The target was an EVE domain-containing protein from Aquificales.

Target sequence: MKYFLLKTEPSSYSYDMLEKEGKTVWDGVKNPLAQKFIKSAKPEDMAYIYHTGDEKAIVGLAKIVSSAYQDPSGLFVFDIVPVRRLKRKISLSEIKSIDAFKDFYLVKMPRLSVMEVPEHLVKVIENLEQSL

Starting minibinder sequence: NYTERDDRRFMRLINRLIREYQREFGTRLSEELKRRIRRDLRRDYKSELEEINGEDLEEIEMMMFILLIFEVKEWNQ

This is the structural model for those sequences.
């Protein structure tokens, strides 16, 4: 079971919208590296939802419920469903202040919108979620 | 406008990334795998390399290097 991080601009598609719809296709990702991550995902893999723009924070957890498939434009996409909001948002500023994340793709590659989250960093995120 | 000059620049960059991979992982890649990596990275990032400024180049190179790592993993399966 892998964890991914998916970036979205909340004014365009927010975690609230995902919760209301109950399911969505994660589409429109053109970056070749992000496409590799999408193609590596399997049903039951998990995904953190990260809000870009002014919020810049991990806000919720989703589950990937399909293998990757091609949409009409030829891009690989997958289906996700909401799982839960995090007990608290975890901001990019907080992530950047923590040494464990120094080489994490979210910090190193601002243009990458889909990435795997290494298992040891998933544990750090879970610990941060439990703290005030 | 100079696609041949740009293509040689891309090839030098990609060859540098291949050398960095071989050095970092202490391995030698076959000529067939190198050829596949060159083809795929050129196809995937040529437009972005033609349009980028200096700040973005490092980020694009990191993405290309990670994609190169994926190519090697897939080859060895």
């Amino acid at each position: 079971m892998k964890y991914f991080l998916l970036k979205t601009e909340p004014s365009s598609y927010s975690y609230d919208m995902l919760e209301k719809e109950g399911k969505t296709v994660w589409d429109g990702v053109k970056n070749p590296l992000a496409q590799k991550f999408i193609k590596s995902a399997k049903p039951e893999d998990m995904a953190y939802i990260y809000h870009t723009g002014d919020e810049k924070a991990i806000v919720g957890l989703a589950k990937i419920v399909s293998s990757a498939y091609q949409d009409p434009s030829g891009l690989f996409v997958f289906d996700i469903v909401p799982v839960r909001r995090l007990k608290r948002k975890i901001s990019l500023s907080e992530i950047k202040s923590i040494d464990a994340f120094k080489d994490f793709y979210l910090v190193k590659m601002p243009r990458l919108s889909v990435m795997e989250v290494p298992e040891h960093l998933v544990k750090v995120i879970e610990n941060l979620e439990q703290s005030l | 406008n100079y696609t041949e000059r740009d293509d040689r620049r891309f090839m030098r960059l990609i060859n540098r990334l291949i050398r960095e991979y071989q050095r970092e992982f202490g391995t030698r890649l076959s000529e067939e795998l190198k050829r596949r990596i060159r083809r795929d990275l050129r196809r995937d990032y040529k437009s972005e390399l033609e349009e980028i400024n200096g700040e973005d180049l490092e980020e694009i190179e990191m993405m290309m290097f990670i994609l190169l790592i994926f190519e090697v993993k897939e080859w060895n399966q």

All structures and outcomes were computed rather than measured, with each mutation judged by how a structure prediction model rated the interface.

## Round 1: E59→R

E59→R, in the binder's third helix, ranked far worse than the starting design, which remained the template. The glutamate had rested against target M109 and R111 and hydrogen-bonded to the R111 backbone. The variant could not be placed reliably, but a positive side chain beside R111 plausibly brought repulsion in place of that bond.

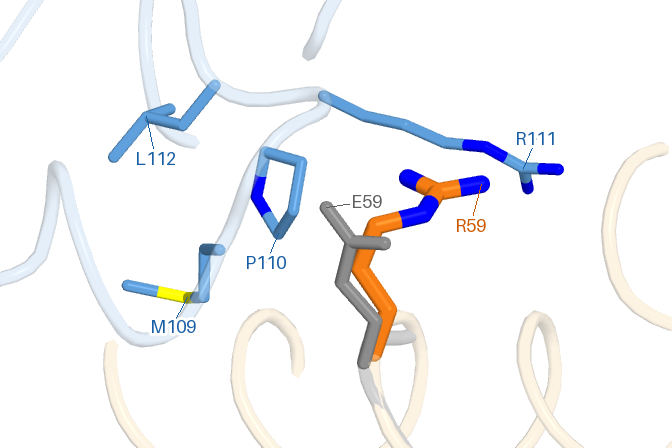
E59→R, with the variant overlaid on the template's pose, shows the old side chain in gray, the new one in orange and target M109, P110, R111 and L112 in blue. These views use one predicted model apiece and draw its polar contacts as dashes; a bond that most other predictions lack is treated as absent in the text.

## Round 2: E59→T

At the same position, E59→T ranked worse. Again the binding pose was uncertain. Threonine carries no charge, so avoiding repulsion was apparently not enough; it was probably too short to replace glutamate against target M109 and R111.

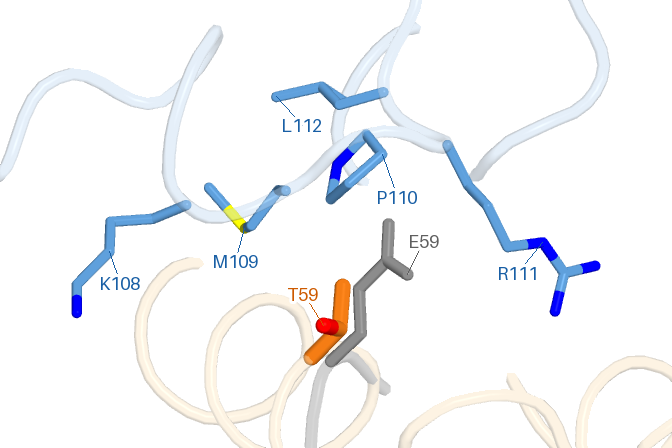
E59→T is shown beside target residues K108 through L112.

## Round 3: M63→F

The helix 3 mutation M63→F ranked far worse. Methionine had nestled among target L33, M109, R111 and L112, whereas the variant had no dependable pose. A rigid ring may have fitted poorly where a slender, flexible chain had lain.

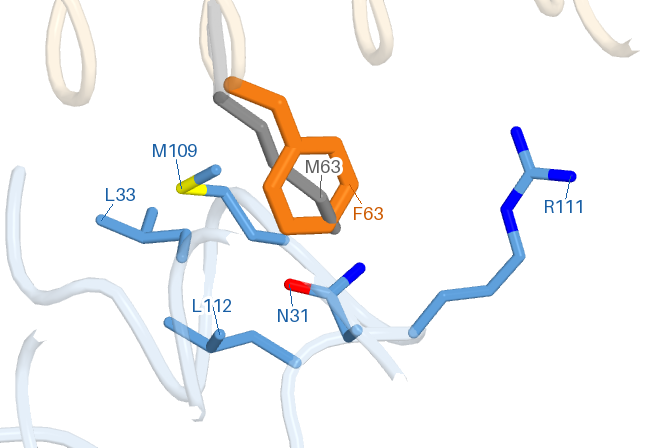
M63→F appears among target N31, L33, M109, R111 and L112.

## Round 4: M63→L

With M63→L, the design ranked far worse, and its placement on the target was unresolved. Leucine is hydrophobic and close to methionine in size, but branched. This suggested that the space between target L33 and M109 demanded a particular shape as well as a nonpolar side chain.

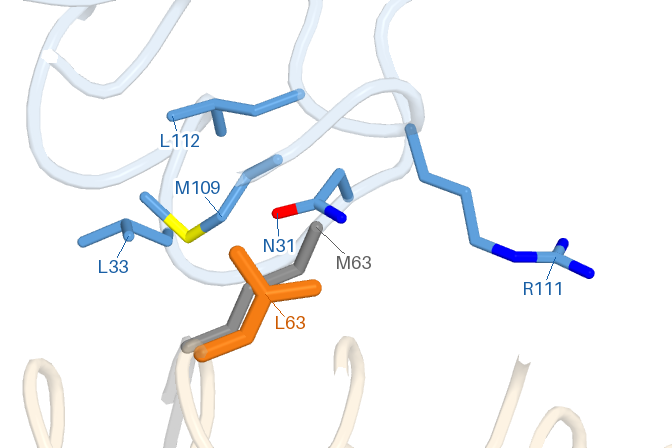
M63→L is drawn with target N31, L33, M109, R111 and L112.

## Round 5: L57→P

L57→P, at the start of binder helix 3, ranked better and became the template. Neither residue touched the target consistently, but contacts shifted elsewhere. Binder E48 gained a hydrogen bond to target N31, while binder Y45 left target P32. Target R111 lost its salt bridge to binder D56 and its contact with binder M63.

Proline is often well tolerated at the beginning of a helix, and it may have stiffened the junction with the preceding loop. The contacts alone did not explain the gain.

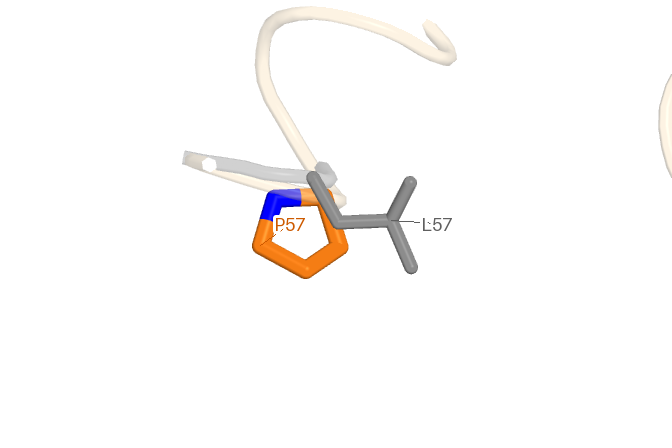
L57→P is shown with no target residue near enough to draw.

## Round 6: E48→D

On the new template, E48→D in helix 2 ranked far worse. Glutamate had formed a hydrogen bond with target N31 and a salt bridge with target R111. Aspartate kept the charge but made no lasting contact, so the position seemed to need a side chain that actually engaged the target. Binder L67 also lost target L33, and new contacts, including a salt bridge from binder E51 to R111, did not compensate.

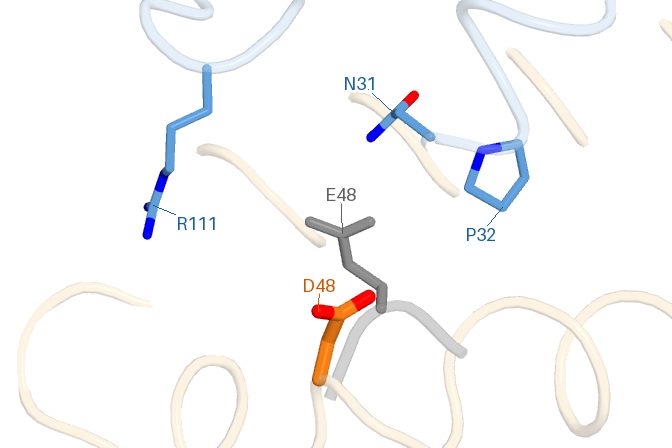
E48→D appears with target N31, P32 and R111.

## Round 7: F70→D

The design carrying F70→D, in helix 3, ranked far worse. The ring had covered target L33, K36 and F37. Aspartate formed a salt bridge with K36 instead, and binder L67 slipped off target P32. A charge pair was apparently a poor exchange for broad nonpolar contact.

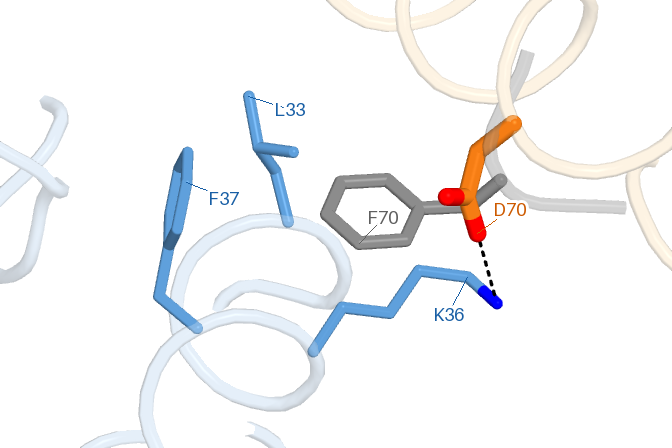
F70→D is shown against target L33, K36 and F37.

## Round 8: E74→Y

One helical turn further along, E74→Y ranked far worse. The glutamate's salt bridge with target K36 disappeared, and tyrosine found no stable partner. Although binder E59 gained a salt bridge with target R111, the result suggested that pairing with the charged tip of K36 mattered at this end of the helix.

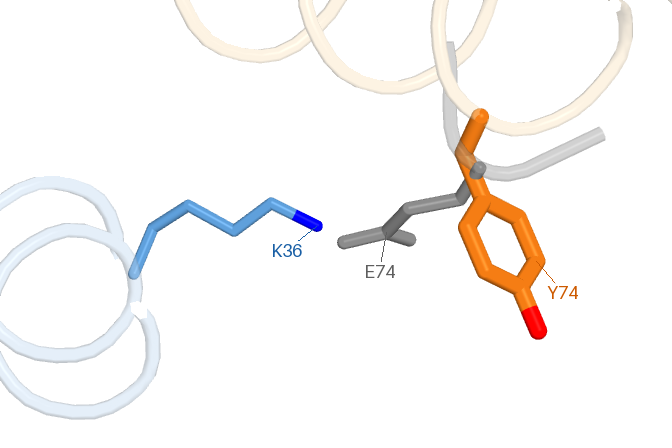
E74→Y is drawn with target K36.

## Round 9: M63→F

Made this time on the P57 template, M63→F ranked far worse. Phenylalanine kept methionine's contacts with target L33 and M109 and added target P32, while binder M62 reached target Y105. However, binder E59 no longer lay against target R111, nor binder L67 against P32. The ring seemed to make room for itself at its neighbours' expense.

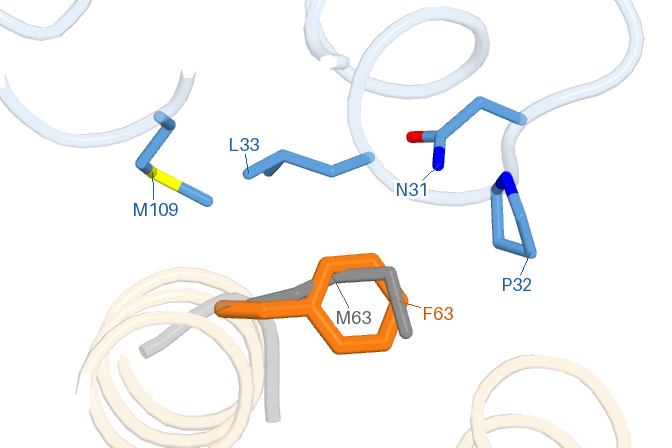
M63→F appears with target N31, P32, L33 and M109.

## Round 10: L67→Q

L67→Q, in helix 3, ranked worse than the template. Leucine had touched target P32, L33 and K36; glutamine held on to L33 and K36 but lost P32. Binder E48 picked up P32, and binder M63 gained target R111 and L112. Even so, a polar amide probably suited this largely nonpolar patch less well than leucine.

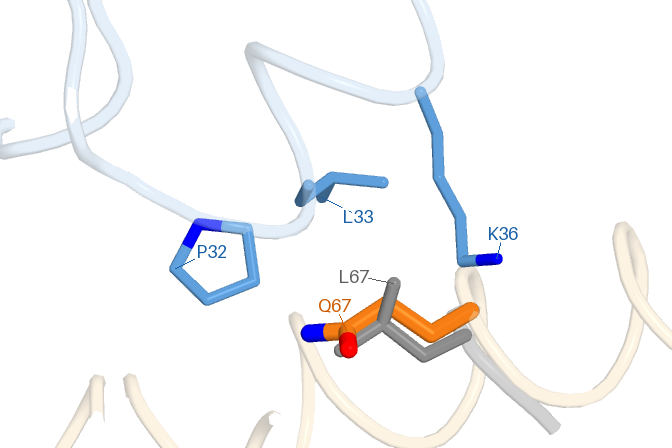
L67→Q is shown beside target P32, L33 and K36.

## Round 11: M63→Y

The M63→Y variant ranked far worse. Where methionine had spanned target L33 and M109, tyrosine met only L33. Binder E55 gained a salt bridge with target R111 and binder M62 reached target Y105, but binder L67 lost target P32, as it had with phenylalanine. Together, the leucine, phenylalanine and tyrosine results pointed to a need for a flexible, unbranched chain at position 63.

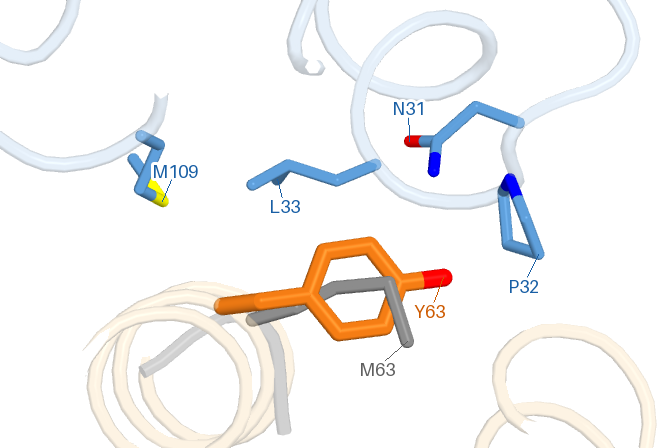
M63→Y is drawn among target N31, P32, L33 and M109.

## Round 12: M62→A

After M62→A in helix 3, the design ranked far worse. Methionine had lain across target K108 and M109, while alanine touched only M109. Lysine's long hydrocarbon stem offers a useful nonpolar surface, which a methyl group probably could not reach. A new salt bridge from binder E59 to target R111, and contact between binder I66 and M109, did not offset the loss.

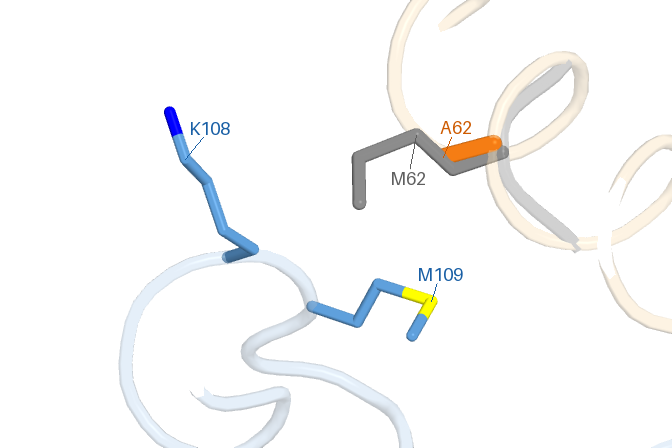
M62→A appears beside target K108 and M109.

## Round 13: F70→V

F70→V ranked far worse. Valine only grazed target K36 and gave up the ring's contacts with target L33 and F37. Binder Y45 and M63 gained contacts, while binder E48 lost its hydrogen bond to target N31. Since both a small nonpolar residue and a small charged one had fared badly here, the size and flat face of phenylalanine were likely important.

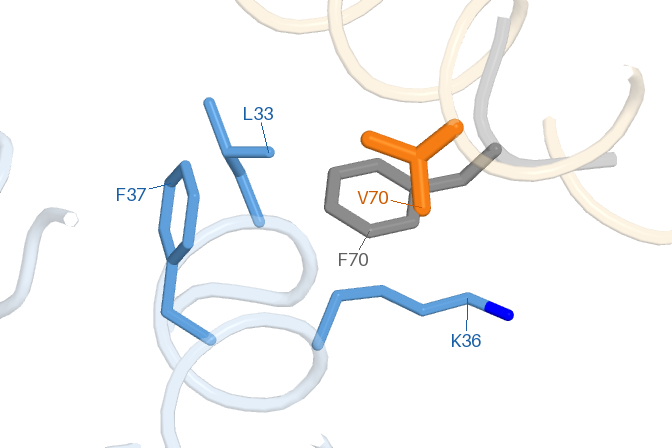
F70→V is shown with target L33, K36 and F37.

## Round 14: I52→Q

In helix 2, I52→Q ranked far worse. Isoleucine had leaned on target R111, but glutamine made no persistent contact, and the hydrogen bond from binder E48 to target N31 also vanished. Despite its charge, arginine has a hydrocarbon stem and a flat head, and these appeared to favor a nonpolar neighbour here.

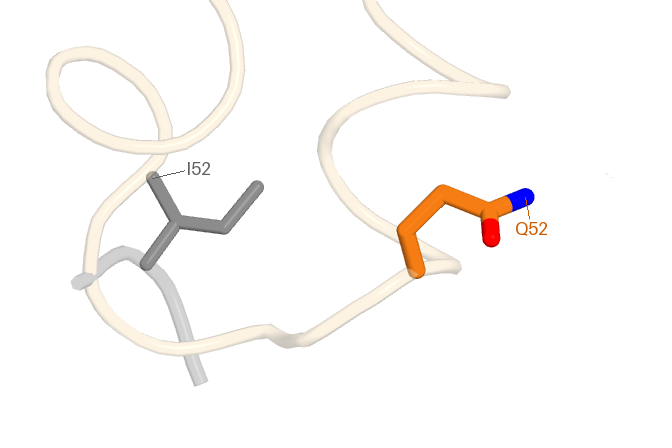
I52→Q is shown with the old binder overlaid on the new pose and no target residue close enough to draw.

## Round 15: E59→D

E59→D ranked worse. Aspartate merely brushed target K108, M109, P110 and R111, without glutamate's hydrogen bond to the R111 backbone. The charge was unchanged, so the missing methylene was the likely cause. Taken with the arginine and threonine variants, this suggested that position 59 needed both reach and a hydrogen-bond acceptor.

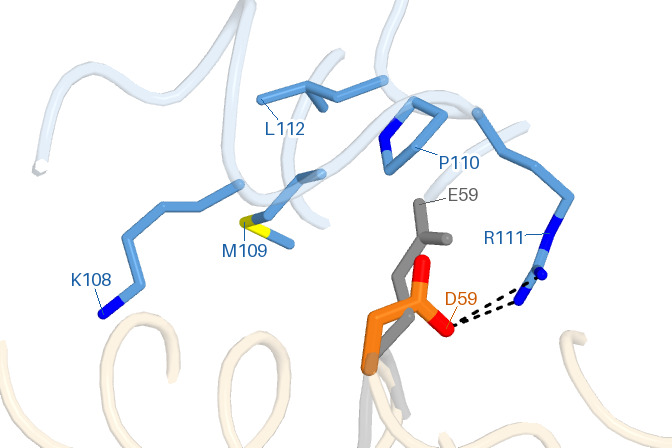
E59→D is drawn alongside target residues K108 through L112.

## Round 16: M62→V + L67→I

The helix 3 pair M62→V + L67→I ranked far worse. Valine retained target M109 but lost target K108, as alanine had, while isoleucine kept leucine's contacts with target P32, L33 and K36. That made position 62 the more obvious suspect, but neither mutation was tested alone. Both new residues are also β-branched, which tends to be less favorable in a helix.

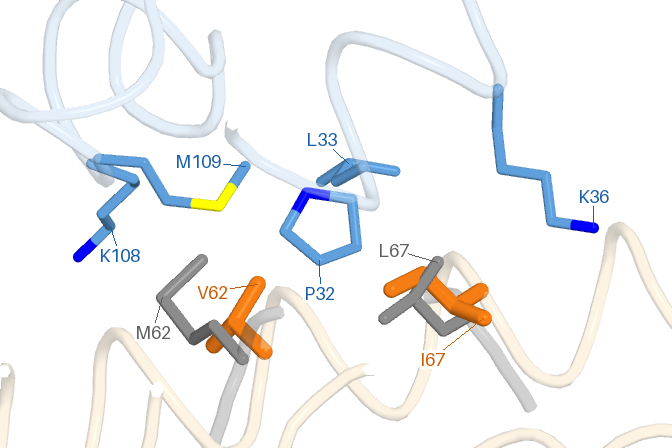
M62→V + L67→I appears with target P32, L33, K36, K108 and M109.

## Round 17: E48→L

E48→L ranked far better and joined P57 in the template. Leucine gave up glutamate's polar bonds to target N31 and R111 and settled against target P32. Binder S47 also came to rest on P32, and binder E51 took over hydrogen bonding to N31.

The likely benefit was nonpolar cover for the proline ring while a neighbour satisfied the asparagine. Aspartate at position 48 had lost the same polar bonds without making a contact of its own.

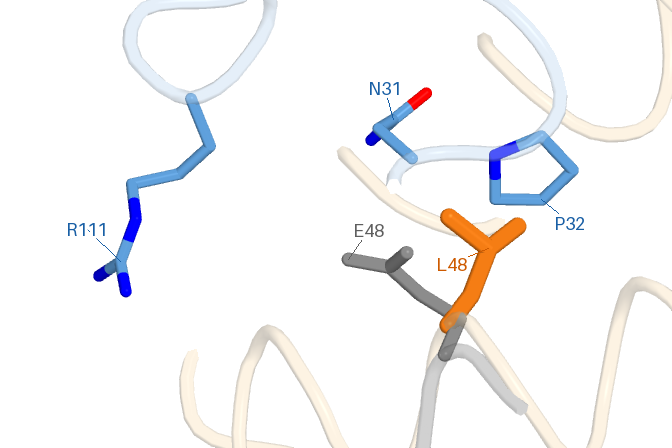
E48→L is shown with target N31, P32 and R111.

## Round 18: S47→V + I52→F

Made together in helix 2, S47→V + I52→F ranked better, and both were kept. The partners stayed the same: target P32 for position 47 and target R111 for position 52. Binder E55 gained a salt bridge with R111. Valine may have given the proline a more hydrophobic neighbour, and phenylalanine may have offered the arginine a broader face, but their contributions could not be separated.

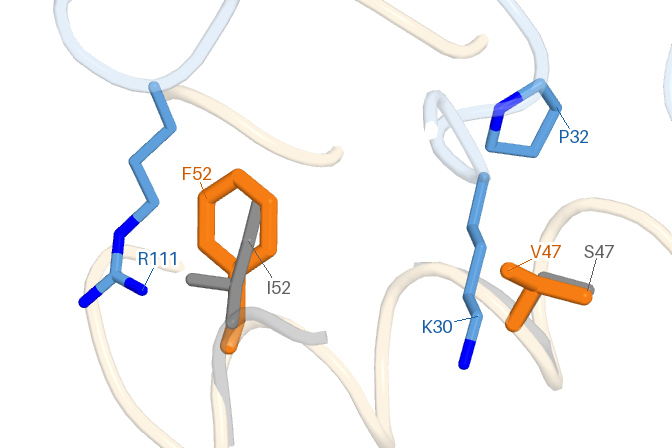
S47→V + I52→F is drawn with target K30, P32 and R111.

## What the target wanted

The best design came from round 18. It carried S47→V + E48→L + I52→F + L57→P, ranked far better than the start and had a confidently predicted interface.

Final sequence: NYTERDDRRFMRLINRLIREYQREFGTRLSEELKRRIRRDLRRDYKVLLEEFNGEDPEEIEMMMFILLIFEVKEWNQ

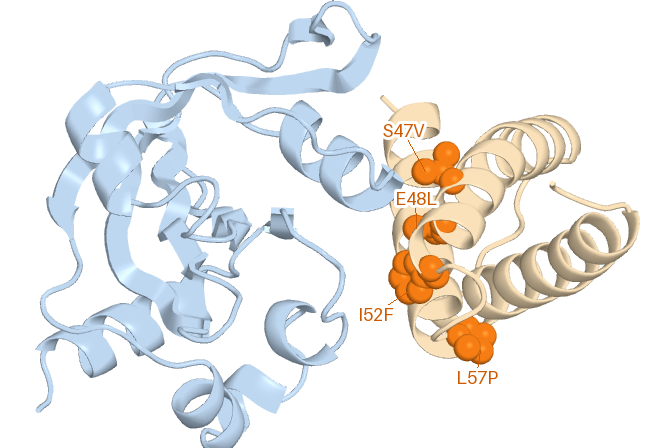
The whole final complex is shown with the target in pale blue, the binder in pale orange and the side chains that differ from the start as orange spheres.

The predictions favored a hydrophobic face on binder helix 3, with specific shapes along it. Long, flexible methionines suited position 62, over target K108 and M109, and position 63, among target L33, M109, R111 and L112. Leucine suited position 67, against target P32, L33 and K36, and a large aromatic ring suited position 70, beside target F37. Binder I66 touched target L33, Y105 and M109 but was never varied.

Around that face, the predictions favored glutamate at binder position 59 for the target's R111 backbone and at 74 for target K36. In the final model, binder E55 and D56 also paired with R111, binder E71 paired with K36, and binder E51 hydrogen-bonded to target N31. On helix 2, nonpolar residues were preferred at 48, against target P32, and at 52, against R111, with V47 and F52 supported only as a pair. Proline at 57 helped without a steady contact of its own.

The predictions disfavored rings or branching at binder position 63, small side chains at 62 and 70, and glutamine at 52 or 67. They also disfavored aspartate at 48, a shorter or positive residue at 59, and tyrosine in place of the acid at 74.